Client: The target is ribosome-binding factor A: MEQRALKHHRERLGEAIREEIGAILEGELGDPRIGLVTVSEVMIASNGKSAIVLVAVAGEEQEAVDTLEGLAAATGYIRHEVAARLGLRVAPELLFRLDQTERYGGRVEELLKRVNKRKKSSR

The starting minibinder is: MTLESAIRRARRVLGILEDMLETGDNDEEAIAILVEKLEDFEEFVEENGVGDDDDIADLVEDAEEMKEFFRERLANQ

Backbone model:
């Protein structure tokens, strides 16, 4: 099916983008805020216009904050390099976020109840 | 496309969305992408007939609840 082929294409493109960003981060961002970082995954939107770039940052919480600030300042450069290296006419907009796999505790129902009660109390 | 990688992504996505709820992060673009990936996970589970596993069923239930909560928020935009 065409939709299934489009999903496979986006998955392949996401993996290619992950590899290129990884190379860029290893070599040539001179921003001292950027610590030891690994790109865990790239998840491209179905419309192809944006992508979440998940990163794992070594060290304490401050190193993660500093790294995300440095990556945000470099998004234009990184996006341009990714497009050039992969031969894309337009690369997706990059949304850098921390990889938080261990955050998920399997209590989504309880979390949603807390969030909903906070909203009721603010009316 | 492996089951292990699909489960890993689903857990990553749920973890990010939980963090966003707790911190009040309303990045609509990120939320839309993350909701799409939960939909992709549920389709993967259905296509592969693996929904009877207890751990996978729990992930699907969490994904449904998170999607419904955020769809209400996205629809009010």
């Amino acid at each position: 099916m065409e939709q299934r082929a489009l999903k496979h294409h986006r998955e392949r493109l996401g993996e290619a983008i992950r590899e290129e960003i990884g190379a860029i981060l290893e070599g040539e961002l001179g921003d001292p805020r950027i610590g030891l970082v690994t790109v865990s995954e790239v998840m491209i939107a179905s419309n192809g216009k944006s992508a979440i770039v998940l990163v794992a940052v070594a060290g304490e919480e401050q190193e993660a904050v500093d790294t995300l600030e440095g990556l945000a300042a470099a998004t234009g450069y990184i996006r341009h390099e990714v497009a050039a290296r992969l031969g894309l006419r337009v690369a997706p907009e990059l949304l850098f976020r921390l990889d938080q796999t261990e955050r998920y505790g399997g209590r989504v129902e309880e979390l949603l109840k807390r969030v909903n009660k906070r909203k009721k109390s603010s009316r | 496309m492996t089951l292990e990688s699909a489960i890993r992504r689903a857990r990553r996505v749920l973890g990010i969305l939980e963090d966003m709820l707790e911190t009040g992060d309303n990045d609509e673009e990120a939320i839309a992408i993350l909701v799409e990936k939960l939909e992709d996970f549920e389709e993967f589970v259905e296509e592969n007939g693996v929904g009877d596993d207890d751990d996978i069923a729990d992930l699907v239930e969490d994904a449904e609840e998170m999607k419904e909560f955020f769809r209400e928020r996205l629809a009010n935009q």

Consultant: All structures and binding effects discussed here are computed, not measured.

Client: Good or bad for binding: L14F+E18V+D19S+L34I in the binder?

Consultant: Neither, by prediction, so the starting design remains our reference. Binder position 19 loses its salt bridge to target R103, while the larger F14 reaches target V108. These effects may offset each other.

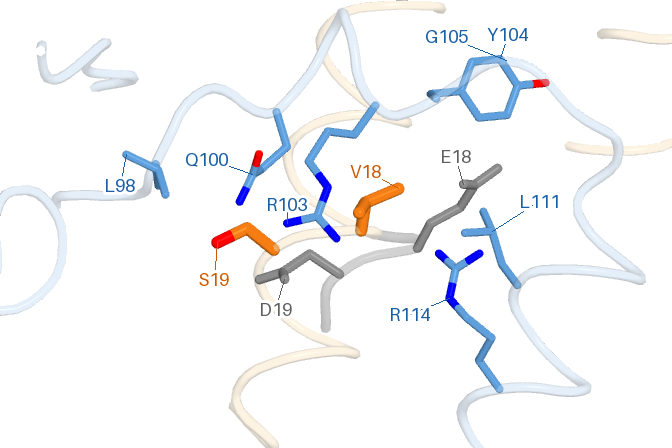
E18V and D19S near target Q100, R103, Y104 and L111, with old side chains gray, new ones orange and target residues blue. Each close-up shows one of several predicted models, with close polar atoms joined by dashes; some don't hold up in repeat predictions, and the text doesn't count them.

Client: Is D27Y+D40G expected to enhance or reduce affinity?

Consultant: It is expected to reduce it. The binder loses salt bridges to target R97 and K7, and the tyrosine's contact with target L95 apparently cannot compensate. Glycine may also destabilise helix 2.

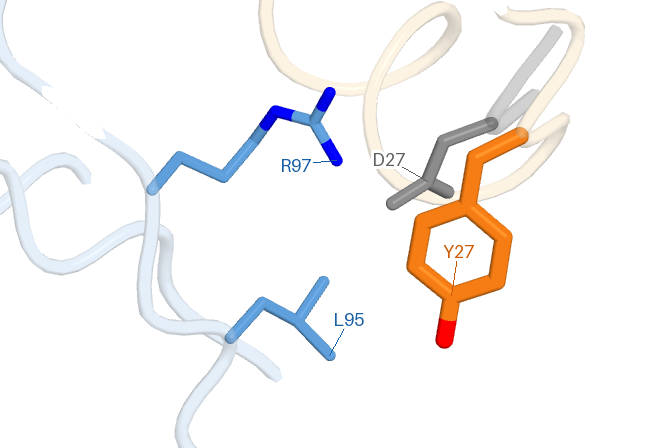
D27Y beside target L95 and R97.

Client: Does M1D+D19A+E22A+K37L favour or disfavour binding?

Consultant: It is predicted to disfavour binding strongly. The alanines give up salt bridges to target R103 and R114, and leucine loses the lysine's hydrogen bond to the backbone of target I44. No single replacement can be blamed.

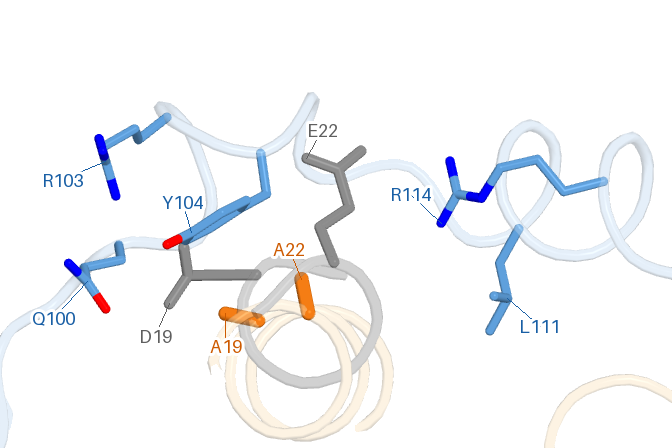
E22A and D19A near target Q100, R103 and R114.

Client: If we introduce E22K+D62N, should the binder improve?

Consultant: No, expect no meaningful change. Both positions lose steady contact, including salt bridges to target R103 and R114 and a hydrogen bond to target Y104. The contacts do not explain why this is tolerated.

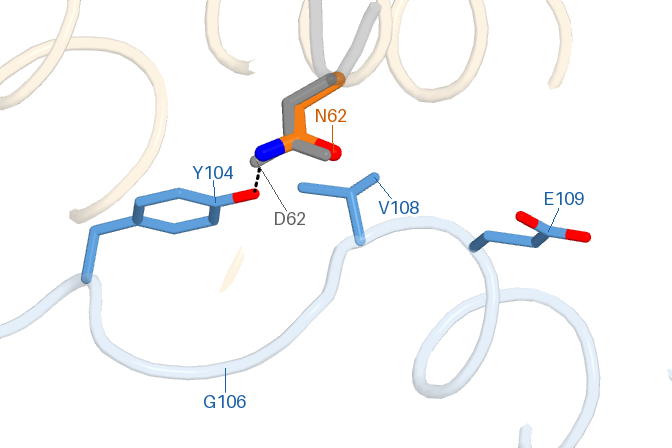
D62N near target Y104, V108 and E109.

Client: Is A30I good or bad for binding?

Consultant: Good, by prediction, and this mutant becomes the reference. Alanine in helix 2 only grazes target strand residues I52, L95 and R97, whereas isoleucine rests against all three. Filling that largely nonpolar space probably outweighs the lost salt bridge between binder D27 and target R97.

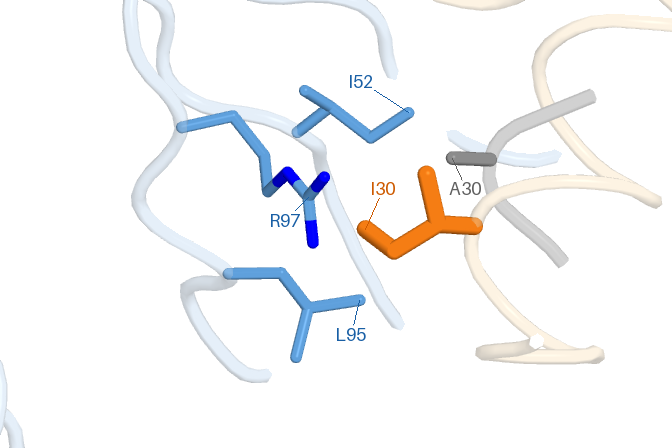
A30I beside target I52, L95 and R97.

Client: Should E18L enhance or reduce affinity?

Consultant: It is expected to do neither. Leucine lies against target Y104 and L111 just as glutamate does, so the more hydrophobic side chain finds no new partner.

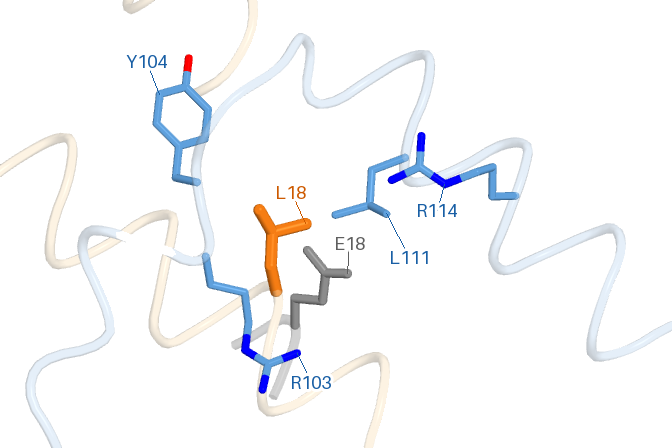
E18L near target Y104 and L111.

Client: Comment on whether S5E+I30A favours or disfavours binding.

Consultant: It disfavours binding in the model. Binder position 5 has no lasting target contact either way, while the return to alanine loosens the fit against target I52, L95 and R97. That is the likely cause, mirroring A30I.

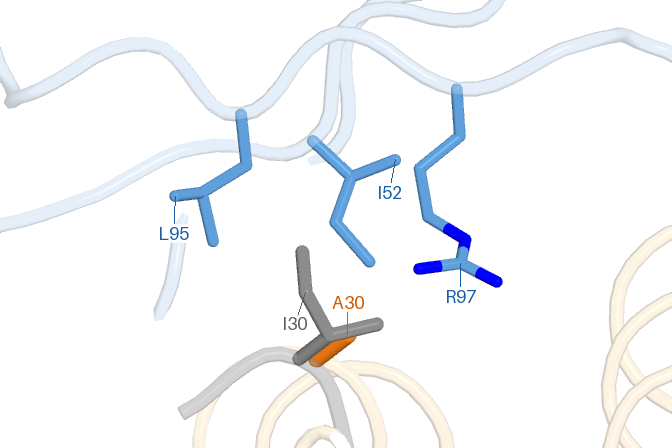
I30A beside target I52, L95 and R97.

Client: With E18A+D62N, should we expect improvement?

Consultant: No, expect about the same binding. Alanine withdraws from target Y104 and only brushes L111, while asparagine keeps target V108 and adds L112. Neither acidic side chain seems essential.

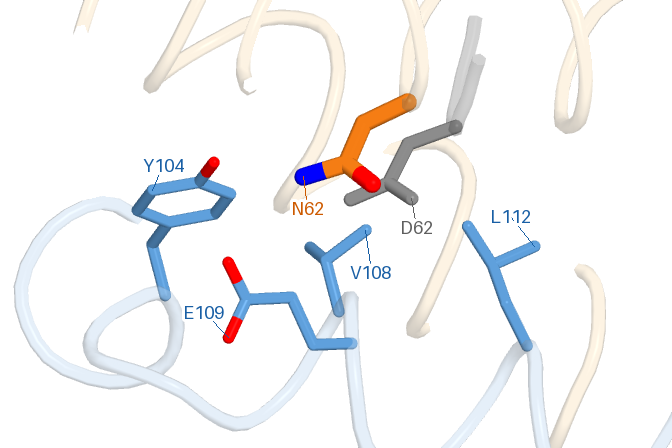
D62N near target V108 and L112.

Client: Good or bad for binding: G15A+D19Y?

Consultant: Predicted to be good, and both join I30 in the reference. Alanine settles against target Q100 and Y104, which glycine hardly reaches, and tyrosine adds target Y104 to the aspartate's contact with Q100. Broader packing and a steadier helix 1 are plausible reasons, though the two contributions cannot be separated.

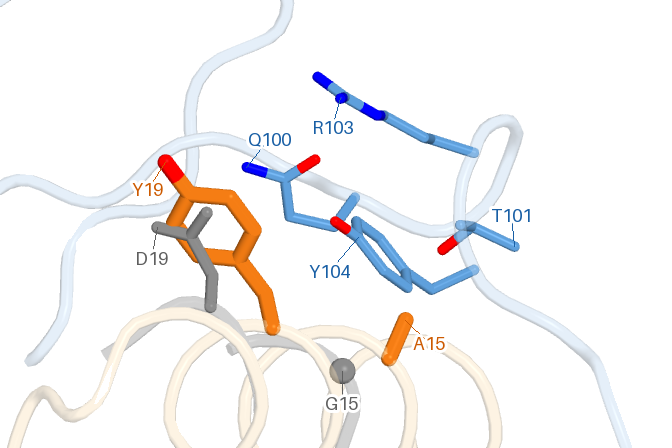
D19Y and G15A near target Q100 and Y104.

Client: Is I16E+E18A+D58T+F69Y expected to be affinity-enhancing or affinity-reducing?

Consultant: Expected to be enhancing, so all four carry forward. Binder position 16 trades contact with target L54 for a salt bridge to R97, a natural partner for glutamate. Binder A18 touches target Y104 and V108, position 69 shifts from target L112 and N116 to V115, and position 58 stays peripheral. The salt bridge may help, but the gain belongs to the set.

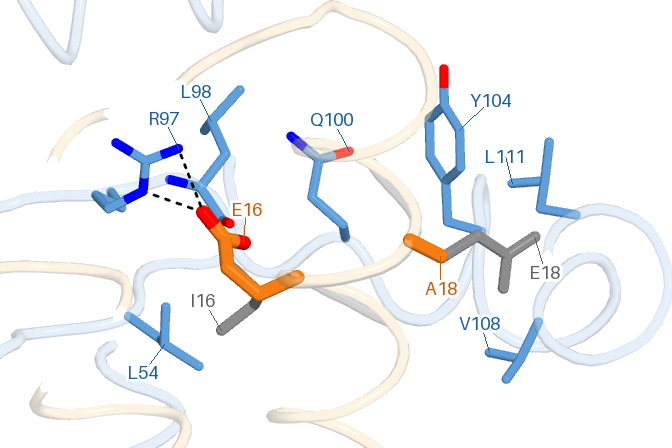
I16E and E18A near target L54, R97, Y104 and V108.

Client: Does E68Q favour or disfavour binding?

Consultant: It is predicted to do neither. Glutamine gives up a salt bridge to target K119, which suggests that this pair contributes little.

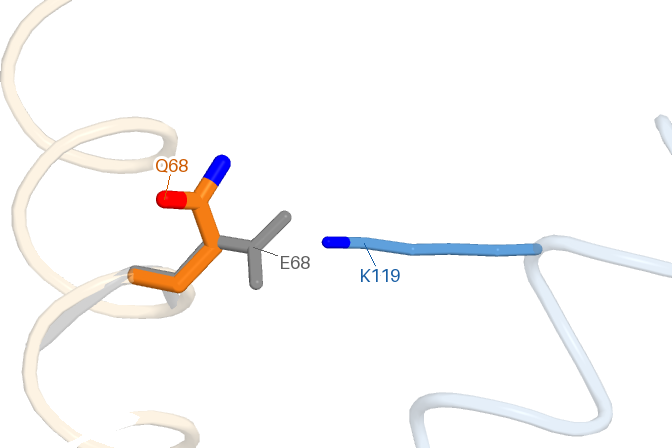
E68Q near target K119.

Client: If we introduce R12N, should the binder improve?

Consultant: No, expect a decline. Arginine forms salt bridges to target E41 and D99 and a hydrogen bond to the backbone of target S40. The short, neutral asparagine loses these, and its hydrogen bond to target T101 apparently falls short in this mutant.

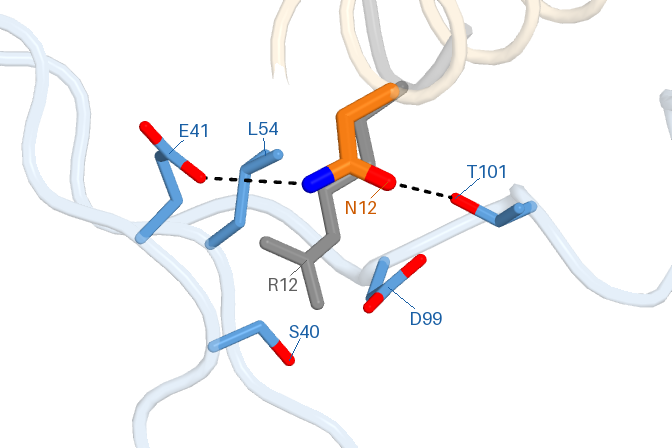
R12N among target S40, E41, L54, D99 and T101.

Client: Is I30L+E47D good or bad for binding?

Consultant: Bad, by prediction. Leucine keeps target I52 and R97 but misses L95, and the shorter aspartate loses the salt bridge to target R4. Either shape or reach could be responsible.

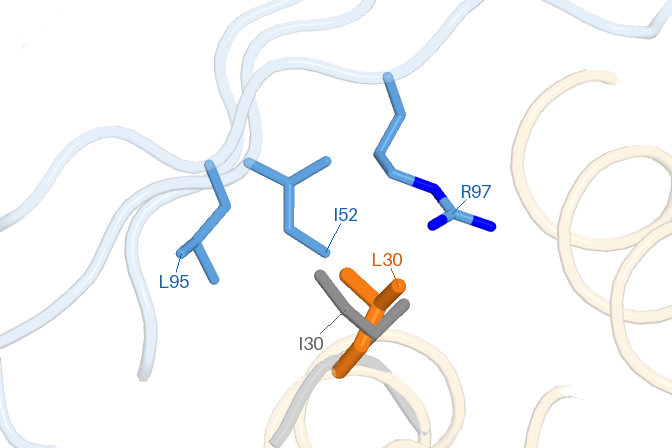
I30L beside target I52, L95 and R97.

Client: Should A15R+Y19N+L21E+T58I enhance or reduce affinity?

Consultant: It is expected to reduce it. Binder positions 15 and 19 both leave target Y104, position 21 loses target V115, and the isoleucine finds no stable partner. Poorer packing along this target helix is a likely explanation.

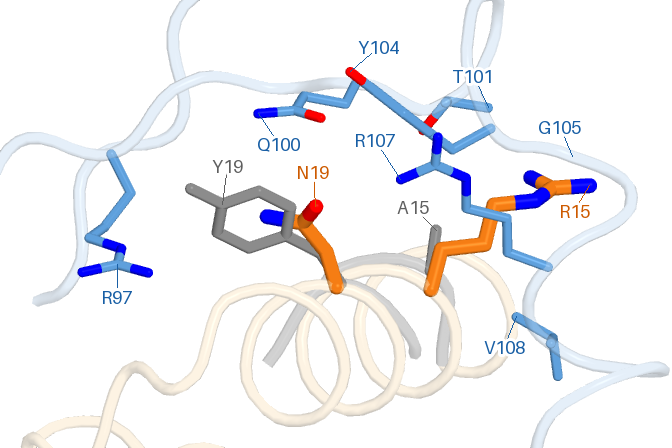
A15R and Y19N near target Q100, T101, Y104 and V108.

Client: Comment on whether R12N+D62N favours or disfavours binding.

Consultant: It does neither in the model, although R12N alone is unfavourable. The arginine's salt bridges vanish again, but D62N removes a negative charge near target E109. That relief might compensate, though earlier mutants containing D62N show no gain.

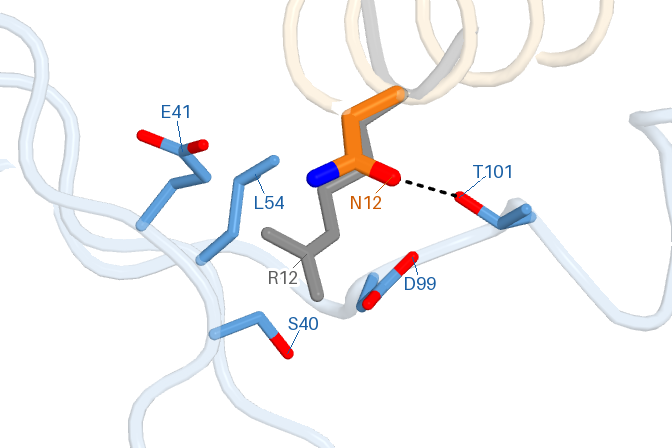
R12N among target S40, E41, D99 and T101.

Client: With M1I+M20Q, should we expect improvement?

Consultant: No, expect weaker binding. Isoleucine moves against target E11, and binder position 20 only skims target R97 before and after. Elsewhere, binder L14 and A18 lose target V108, and binder E22 loses its salt bridge to target R107, but the local contacts give no clear cause.

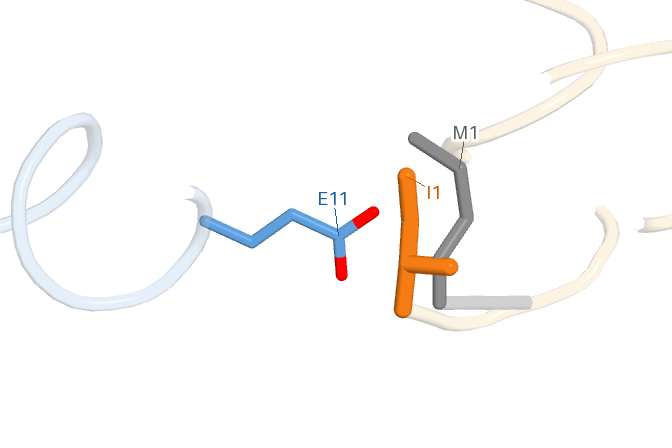
M1I near target E11.

Client: Which design is best overall?

Consultant: The reference carrying G15A+I16E+E18A+D19Y+A30I+D58T+F69Y, which is predicted to bind far better than the start, with a confidently modelled interface: MTLESAIRRARRVLAELAYMLETGDNDEEIIAILVEKLEDFEEFVEENGVGDDDDIATLVEDAEEMKEYFRERLANQ

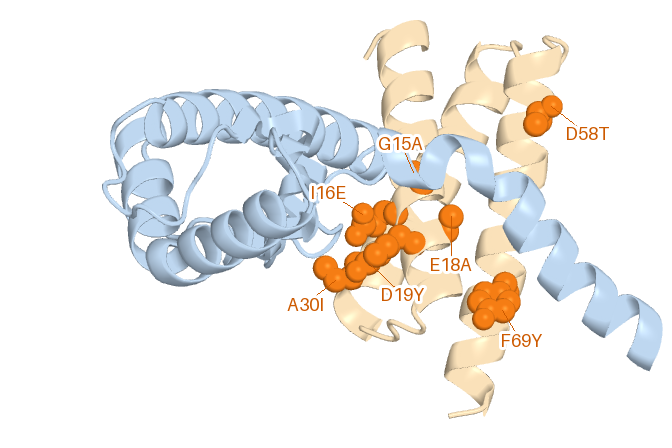
The final complex, with the target pale blue, the binder pale orange and side chains that differ from the start as orange spheres.

Client: What does this target want from a binder?

Consultant: The predictions favour close packing on two surfaces. On the target's strands, the clearest preference is isoleucine at binder position 30, against target I52, L95 and R97. Along the target's helix, they favour small A15 with aromatic Y19 from the binder around target Y104, and nonpolar binder L21 against target L111 and V115, although this evidence comes from combined replacements.

Among charges, they favour keeping binder R12 by target E41 and D99 and, less certainly, binder E16 by target R97 and binder D40 and E47 by target K7 and R4. Binder positions 18, 62 and 68 tolerate the replacements tried. The predictions argue against shrinking position 30, pulling side chains away from target Y104, or stripping several polar contacts at once.